The target was an iron chaperone from Bacillota: MMETLEEYVAIIPDAQQRTKFLMLCQWVSETFPELQLRFGWRQPMFTHHGTFILGLKQTKKYITVSPEVAAMKQFTARLDAIGYAHTDNTFRIGWQEIVDYELLQAIIQFNMEDKANCTTFWRAKPSKT

The starting binder was a nanobody (VHH) of 125 residues: QVQLVETGGGLVQAGGSLRLSCAASGRTDDIDAYAWFRQAPGTEREFVALIDDNGSTEYADSVKGRFVISRDNDKNMAYLQMNSLKSEDTAIYYCGATEDFSPENYDEPSLYDYWGQGTQVTVSS

Folding the sequences together gives this model.
């Protein structure tokens, strides 16, 4: 079971990719010191007072960023503008793509503000219809 | 472009075991997770198990302790070992795969982009 960021990044075979992922996680921690890093689903997740704020996952081709569906809806236009591939649930930062830290900061701030009174790990899910 | 083909279904006595296989072909490097869902007549497709590309697994409560999901990345295969089978396990079993795994939604059929055609599992009492 992975319990540290060092254990997690060790599974990334490419050294430059390990450094990029680690620096991204360090940036989140330094910019938002109130967030707590935990490991769920064998990946790093940043939380605020027990509620999910941002997940980061390494893959062979990219970093997957999981900000919850509500944040994906809020930031679709900016994701399109920067050209990050995305779905309804997550977006991707290719290993060779520049990290848009201003966009990440906006997403994290939005989640922290929008979830300021959230008492559950995830937001309530929207209606399926 | 991913194609999934399930095999291993059949008729089995209650208390028996069966192993389902899901063969993936095409652009399999993009698969974040494999999942098994099942559907009995008159019901919605229900989550059974998943395994992500990091080896994390989740199971429906109804199968926990009896079913084991696994994958073989070299062969592009996912497997479902089903033990201690019960008549209520009778269903068509579908392999699903997604390029966009989300822990928020792992048990929703809409998360999965690719589906096989299904394999029938029938458990007789």
């Amino acid at each position: 079971m992975m319990e540290t960021l060092e254990e997690y990044v060790a599974i990334i075979p490419d050294a430059q990719q390990r450094t990029k992922f680690l620096m991204l996680c360090q940036w989140v921690s330094e910019t938002f010191p109130e967030l707590q890093l935990r490991f769920g689903w064998r990946q790093p997740m940043f939380t605020h007072h027990g509620t999910f704020i941002l997940g980061l996952k390494q893959t062979k081709k990219y970093i997957t960023v999981s900000p919850e569906v509500a944040a994906m809806k809020q930031f679709t236009a900016r994701l399109d503008a920067i050209g990050y591939a995305h779905t309804d649930n997550t977006f991707r930062i290719g290993w060779q793509e520049i990290v848009d830290y201003e966009l990440l900061q906006a997403i994290i701030q939005f989640n922290m503000e929008d979830k300021a009174n959230c008492t559950t790990f995830w937001r309530a899910k929207p209606s399926k219809t | 472009q991913v194609q999934l083909v399930e095999t291993g279904g059949g008729l089995v006595q209650a208390g028996g075991s069966l192993r389902l296989s899901c063969a993936a072909s095409g652009r399999t490097d993009d698969i974040d997770a494999y999942a098994w869902f099942r559907q009995a007549p008159g019901t919605e497709r229900e989550f059974v198990a998943l395994i992500d590309d990091n080896g994390s697994t989740e199971y429906a409560d109804s199968v926990k302790g009896r079913f084991v999901i696994s994958r073989d990345n070299d062969k592009n295969m996912a497997y479902l070992q089903m033990n201690s089978l019960k008549s209520e396990d009778t269903a068509i079993y579908y392999c699903g795969a997604t390029e966009d795994f989300s822990p928020e939604n792992y048990d929703e059929p809409s998360l999965y982009d690719y589906w096989g055609q299904g394999t029938q599992v029938t458990v007789s009492s």

The site spanned several target strands and their adjoining loops. It offered aromatic surface at Trp41 and Trp122, polar groups at Thr87, Asn89 and Thr90, and positive charge at Arg42, Lys57, Lys61, Arg92 and Lys125. Residues are numbered sequentially along each chain, not by an antibody scheme.

All structures, and the binding effects inferred from them, were computed rather than measured. Each trial edited the best binder so far, called the template, and was compared with it.

## Trial 1: D29Q

D29Q replaced an acid with a neutral amide in CDR1, where Asp29 had no consistent contact with the target. Predicted binding was essentially unchanged, and the starting design remained the template. Gln29 found no lasting partner either, which suggested that this charge mattered little.

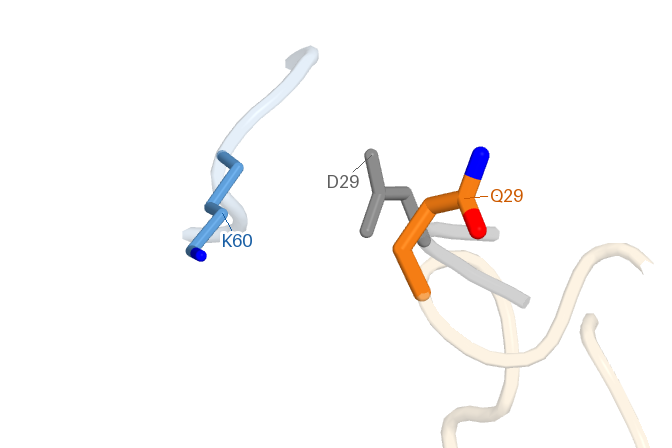
D29Q is shown with target Lys60, with the old side chain in gray, the new one in orange and the target residue in blue. These views use one predicted model apiece and draw its polar contacts as dashes; the text follows the consensus of the predictions, so the two can differ.

## Trial 2: D32E and N54D

D32E lengthened a CDR1 acid that grazed target Lys57 and Thr59. N54D added charge in CDR2, where Asn54 lay against target Arg42 and made a backbone hydrogen bond to it. The pair was neutral in the prediction and was not kept. Glu32 only brushed target Tyr62, while Asp54 stayed against Arg42 without the hydrogen bond. Attraction to the arginine may have offset that missing bond.

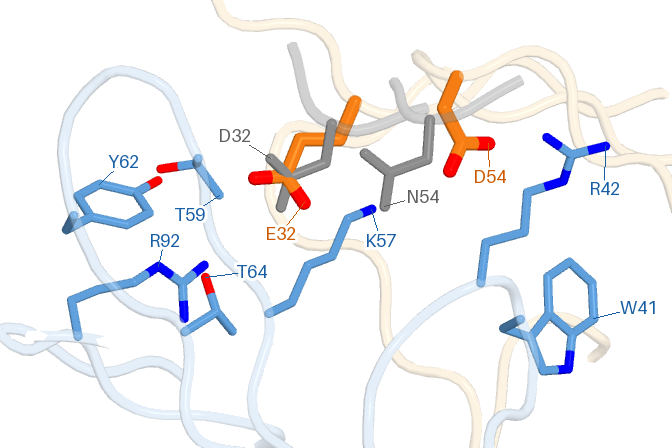
N54D and D32E are shown with target residues including Arg42, Lys57, Thr59 and Tyr62.

## Trial 3: E58W

Glu58 in CDR2 rested against target Trp41, and E58W put a large aromatic ring in its place. Neither gain nor loss was predicted, so the template stood. Trp58 met the same tryptophan, and its extra surface apparently added nothing useful.

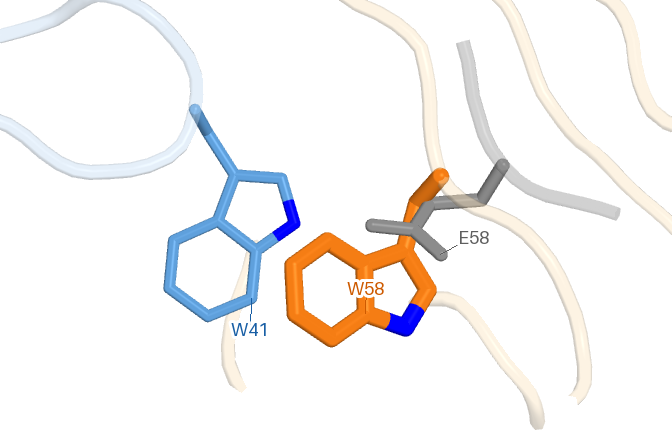
E58W is shown beside target Trp41.

## Trial 4: E58R

E58R reversed the charge of the same binder residue beside target Trp41. Predicted binding again held level, and Glu58 was retained. Arg58 lay against the ring, and binder Asp100 picked up a contact with target Asn89. Arginine can interact favorably with an aromatic face, but this position seemed indifferent to charge.

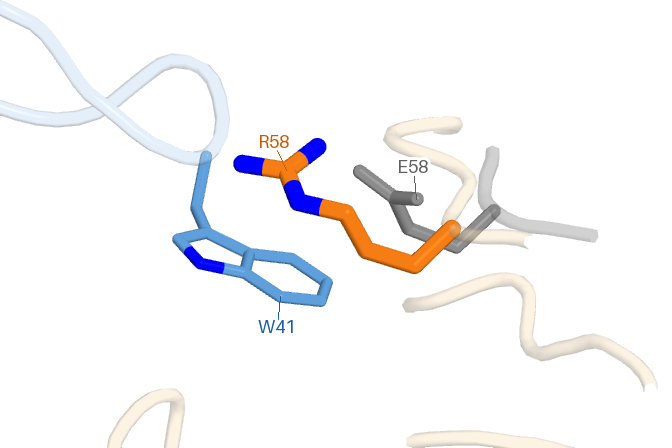
E58R is shown beside target Trp41.

## Trial 5: D53E and S102L

D53E extended the CDR2 acid that formed a salt bridge with target Lys57, while S102L enlarged a CDR3 serine that touched target Asn89. The result was a predicted loss, and both edits were dropped. The complex could not be modelled reliably, leaving the new contacts unknown. Leucine may have crowded a polar spot, or the longer acid may have fitted poorly.

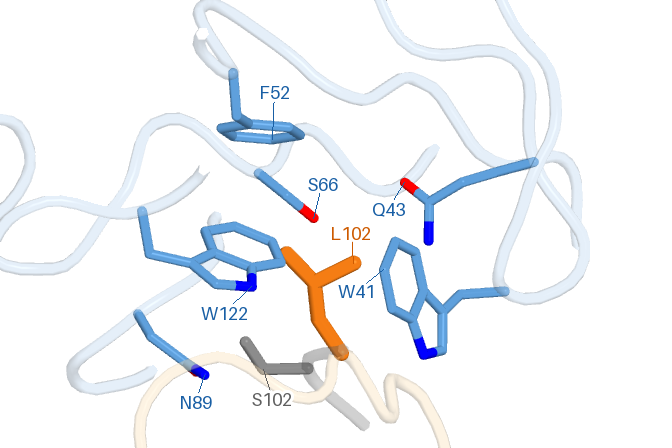
S102L is shown with target residues including Trp41, Asn89 and Trp122.

## Trial 6: D53N and N105D

D53N neutralized the binder's partner for target Lys57. N105D made an acid of Asn105 in CDR3, which hydrogen-bonded to target Asn89 and Lys125. Together they brought a predicted loss and were discarded. No dependable binding arrangement emerged, so the contacts could not show whether removing one charge or adding the other was responsible.

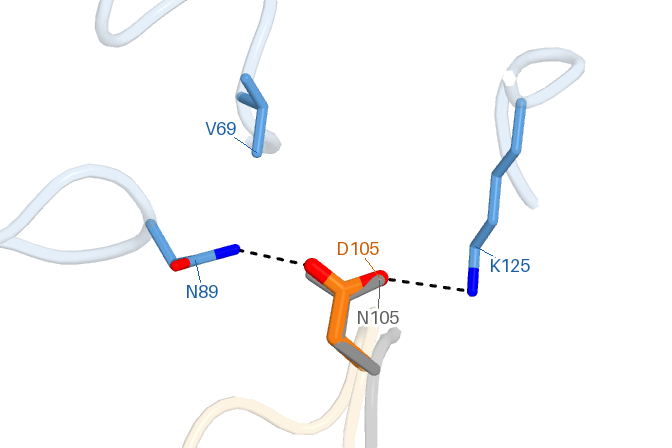
N105D is shown with target Val69, Asn89 and Lys125.

## Trial 7: E58I

E58I placed a branched hydrocarbon where binder Glu58 met target Trp41. The prediction showed no appreciable change, and the template stayed. Ile58 preserved the contact. Acidic, aromatic, basic and aliphatic side chains had now performed alike, suggesting a tolerant position.

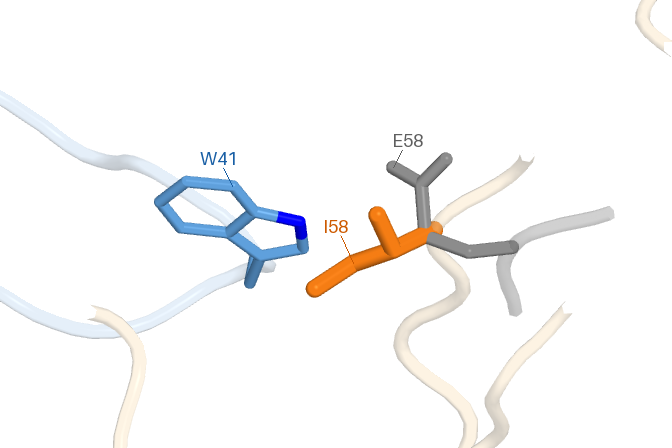
E58I is shown beside target Trp41.

## Trial 8: D29E and F101N

D29E lengthened binder Asp29, which lacked a regular partner, and F101N removed a CDR3 ring that leaned on target Trp41. Predicted binding was about the same, and neither edit was adopted.

The binder nevertheless shifted. Glu29 made a backbone hydrogen bond to target Arg42, while Asn101 hydrogen-bonded to target Lys57, touched Thr64 and made a backbone bond to Ser66. Binder Asp32 and Ala33 reached target Trp41, and Asp32 paired with Arg42. In exchange, binder Asp30, Glu58 and Asp100 lost interactions with target Lys61, Trp41 and Thr87, respectively. The new contacts seemed merely to balance those given up.

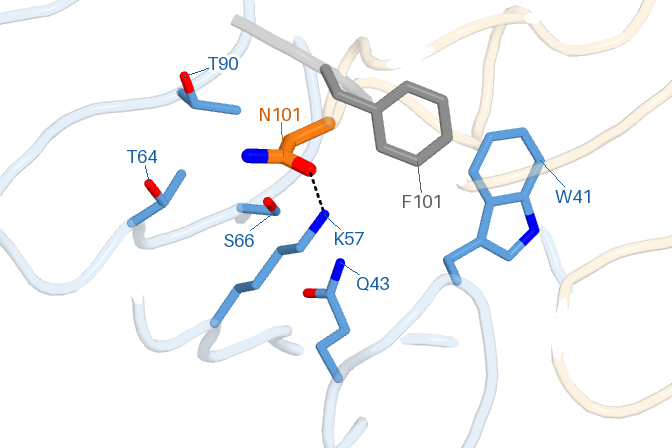
F101N is shown with target residues including Trp41, Lys57, Thr64 and Ser66.

## Trial 9: D100T

D100T changed a CDR3 aspartate that hydrogen-bonded to target Thr87 and Thr90 and formed a salt bridge with Arg92. A large predicted gain followed, and this variant became the template. Thr100 still lay against both threonines, without those hydrogen bonds, and now hydrogen-bonded to Arg92. Stripping water from a carboxylate is costly, so a neutral side chain with a hydroxyl and a methyl group may have suited this spot better, even at the price of a salt bridge.

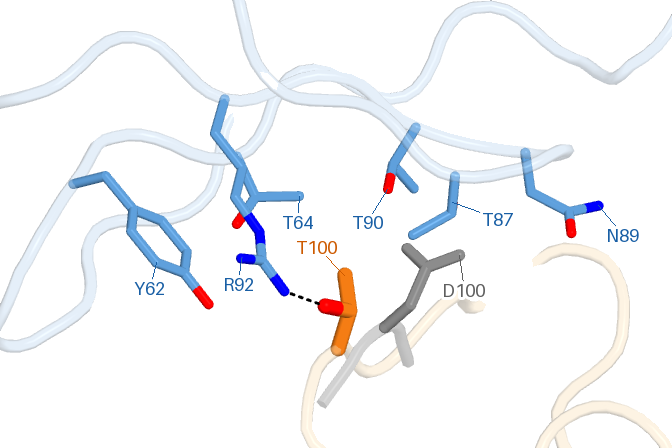
D100T is shown with target residues including Thr87, Thr90 and Arg92.

## Trial 10: D53S and P103I

D53S shortened binder Asp53, which in the new template only grazed target Lys57. P103I replaced a CDR3 proline seated against target Trp41, Met45 and Trp122. The pair gave a predicted gain, and both edits were carried forward.

Ser53 lightly touched target Lys57 and Thr59. Ile103 kept both tryptophans and reached target Phe52 instead of Met45, while binder Asn54 gained contact with target Ile11. Better filling of the aromatic patch was a plausible cause, although neither edit was tested alone.

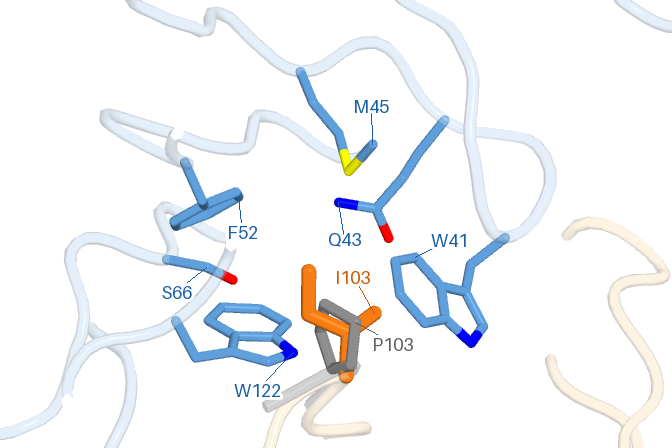
P103I is shown with target residues including Trp41, Met45, Phe52 and Trp122.

## Trial 11: F101S

F101S removed the ring of binder Phe101, which by now lay along target Lys57. This produced a predicted loss, so phenylalanine stayed. Ser101 hydrogen-bonded to Lys57, bonds around target Asn89 rearranged, and binder Asn54 lost touch with target Ile11. Serine may have been too small to replace the ring's packing. The larger asparagine had been tolerated, though with a second edit and a shifted pose on an earlier template.

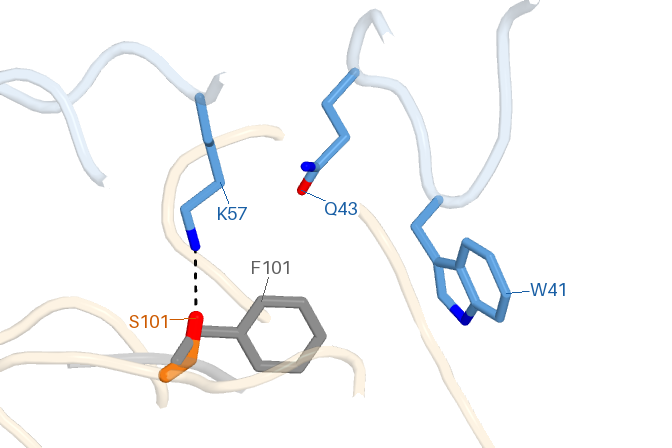
F101S is shown with target Trp41, Gln43 and Lys57.

## Trial 12: N54L

N54L exchanged an amide for a hydrocarbon of similar size. Binder Asn54 hydrogen-bonded to target Tyr8 and the backbone of Gln58, made a backbone bond to Arg42, and nestled among Tyr8, Ile11 and Lys57. The predicted loss was large, and the edit was rejected.

Leu54 kept the packing and the Arg42 bond but could not bond to Tyr8 or Gln58, and binder Thr100 parted from target Thr87. The position probably needed a polar tip, consistent with the earlier tolerance of aspartate.

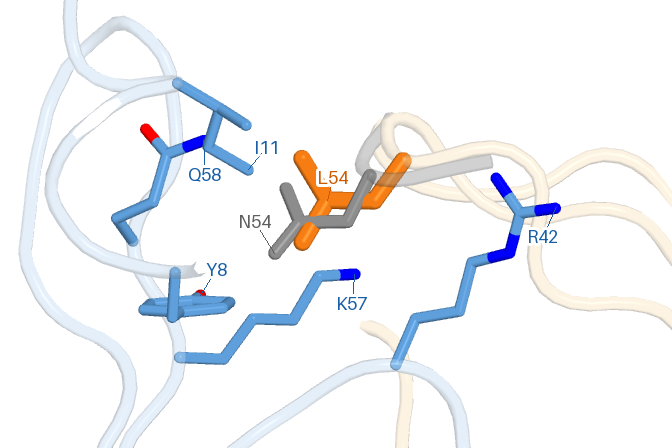
N54L is shown with target Tyr8, Ile11, Arg42, Lys57 and Gln58.

## Trial 13: S56K and E104P

S56K altered a CDR2 serine that sat against target Trp41 and Arg42 and bonded to the Trp41 backbone. E104P altered a CDR3 glutamate that touched target Glu68 and Trp122 and hydrogen-bonded to Asn89. The combination caused a large predicted loss and was set aside. The binder could not be placed with confidence. Lysine might have been repelled by Arg42, and proline might have distorted CDR3, but their effects were not separated.

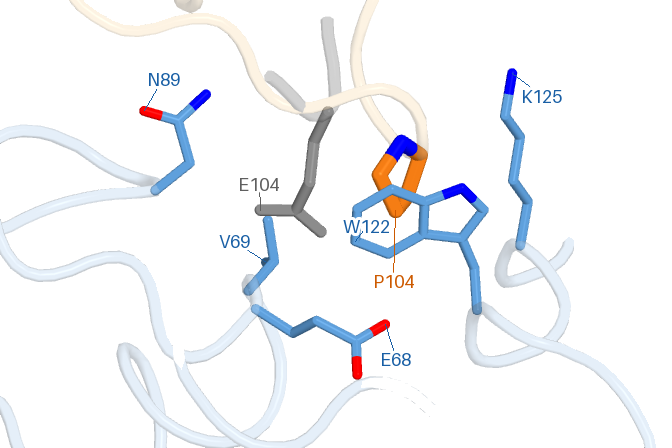
E104P is shown with target residues including Glu68, Asn89 and Trp122.

## Trial 14: I103V and L111T

I103V trimmed the binder side chain contacting target Trp41, Phe52 and Trp122, while L111T changed a CDR3 leucine that skimmed target Asn89. A predicted loss left the template in place. Val103 retained the tryptophans but no longer reached Phe52, Thr111 had no persistent contact, and binder Ser102 gained a hydrogen bond to Asn89. Poorer filling of the aromatic patch would fit trial 10, although L111T could also have contributed.

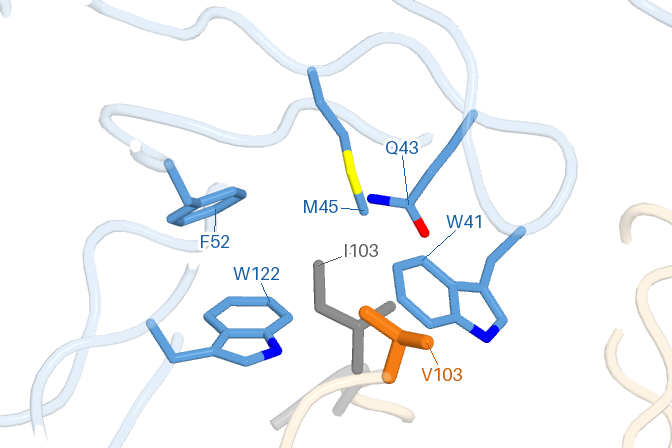
I103V is shown with target residues including Trp41, Phe52 and Trp122.

## Trial 15: E99L

E99L removed a charge from CDR3, where Glu99 made a backbone hydrogen bond to target Tyr62. It yielded a predicted gain and entered the template. Leu99 kept that bond, while binder Thr100 now rested against target Arg92 instead of hydrogen-bonding to it. These contacts did not clearly explain the improvement.

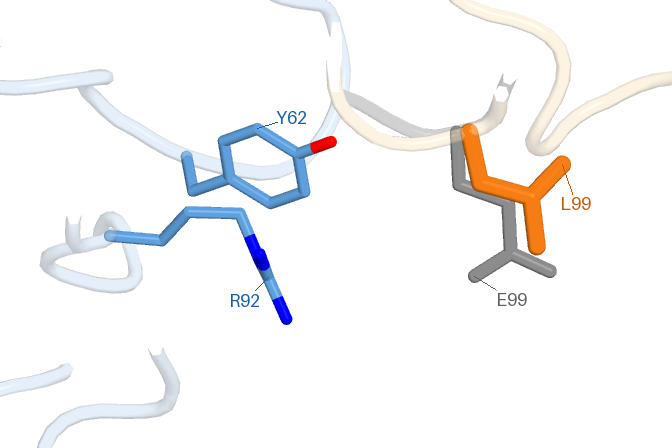
E99L is shown with target Tyr62 and Arg92.

## Trial 16: D29N

D29N neutralized binder Asp29, now in marginal contact with target Lys60. The predicted effect was negligible, and the edit was not retained. Asn29 had no stable partner, although binder Glu104 gained contact with target Val69 and binder Asn105 bonded to target Asn89. Position 29 again appeared peripheral.

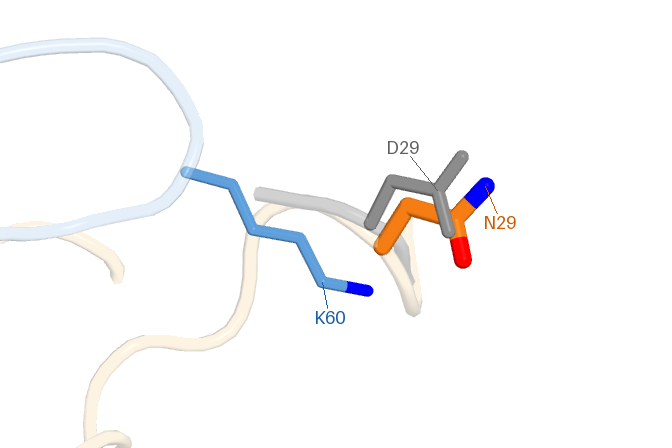
D29N is shown with target Lys60.

## Trial 17: E104G and N105S

E104G deleted a binder side chain that lay against target Glu68 and Trp122 and hydrogen-bonded to Asn89 and the Val69 backbone. N105S shortened its neighbor, which only brushed Asn89. A large loss was predicted, and both edits were abandoned. No reliable pose was obtained. Glu104's contacts may have outweighed its unfavorable closeness to Glu68, and glycine may have loosened the loop, but a role for N105S could not be excluded.

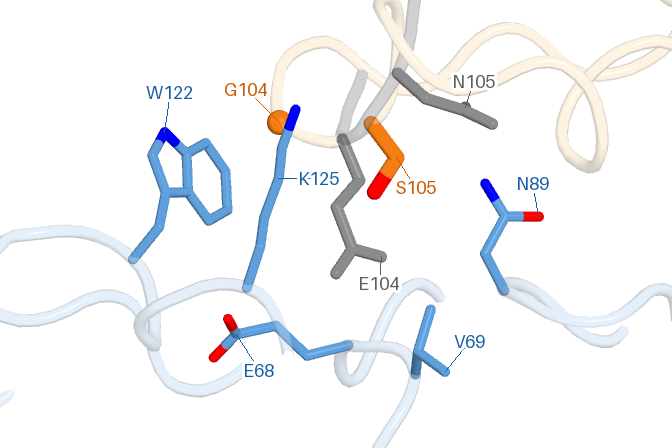
E104G and N105S are shown with target Glu68, Val69, Asn89, Trp122 and Lys125.

## Trial 18: D30R

D30R reversed the charge of Asp30 in CDR1, which formed a salt bridge with target Lys61. The outcome was a large predicted loss, and the template was kept. The variant's placement was uncertain, but arginine had probably turned attraction into repulsion beside target Lys60 and Lys61.

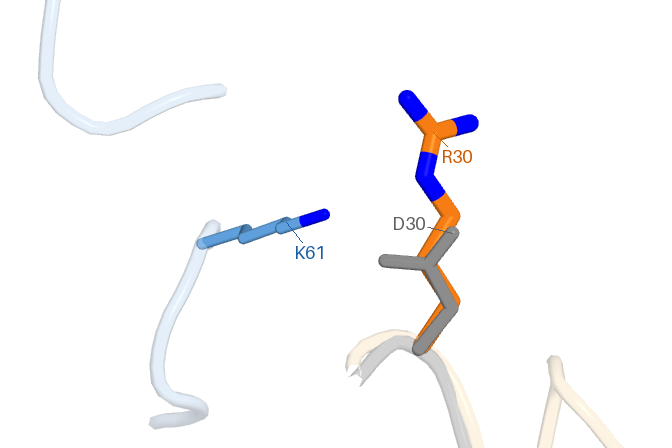
D30R is shown with target Lys61, with the variant laid onto the template's pose.

## The final design and the target's preferences

The best design was the template from trial 15: QVQLVETGGGLVQAGGSLRLSCAASGRTDDIDAYAWFRQAPGTEREFVALIDSNGSTEYADSVKGRFVISRDNDKNMAYLQMNSLKSEDTAIYYCGATLTFSIENYDEPSLYDYWGQGTQVTVSS

It carried D53S, E99L, D100T and P103I, had a confidently modelled interface, and showed a large predicted gain over the start.

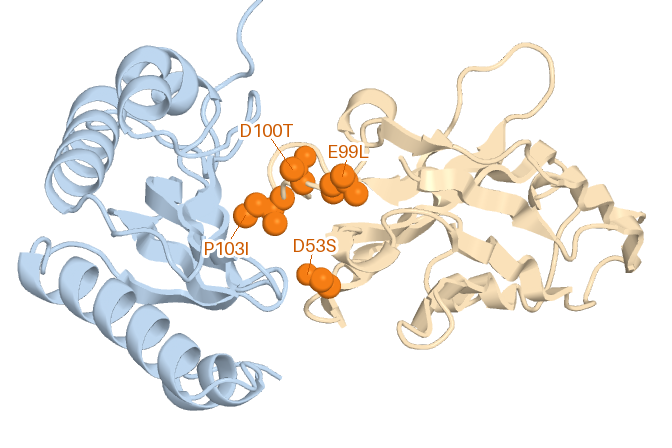
The whole final complex is shown with the target in pale blue, the binder in pale orange and the side chains that differ from the start as orange spheres.

The predictions favored a less acidic, more hydrophobic stretch of CDR3. This meant leucine at 99, threonine at 100 against target Thr87 and Arg92, and, on the evidence of paired edits, isoleucine at 103 reaching among target Trp41, Phe52 and Trp122. Phenylalanine was preferred to serine at 101.

Around this core, they favored keeping specific polar contacts: an acid at binder position 30 for target Lys61, and a hydrogen-bonding side chain at 54 for target Tyr8 and Gln58. In the final model, binder Asp32 and Asp52 paired with target Lys57, so position 53 apparently needed no charge, and binder Glu108 paired with target Lys125. Combined edits gave less certain support for keeping serine at 56 and 102 and glutamate at 104. Binder positions 29 and 58 accepted every substitution tried, without benefit. The clearest things to avoid, according to the predictions, were a positive charge at 30, a purely hydrophobic side chain at 54, and the combinations that put proline or glycine at 104.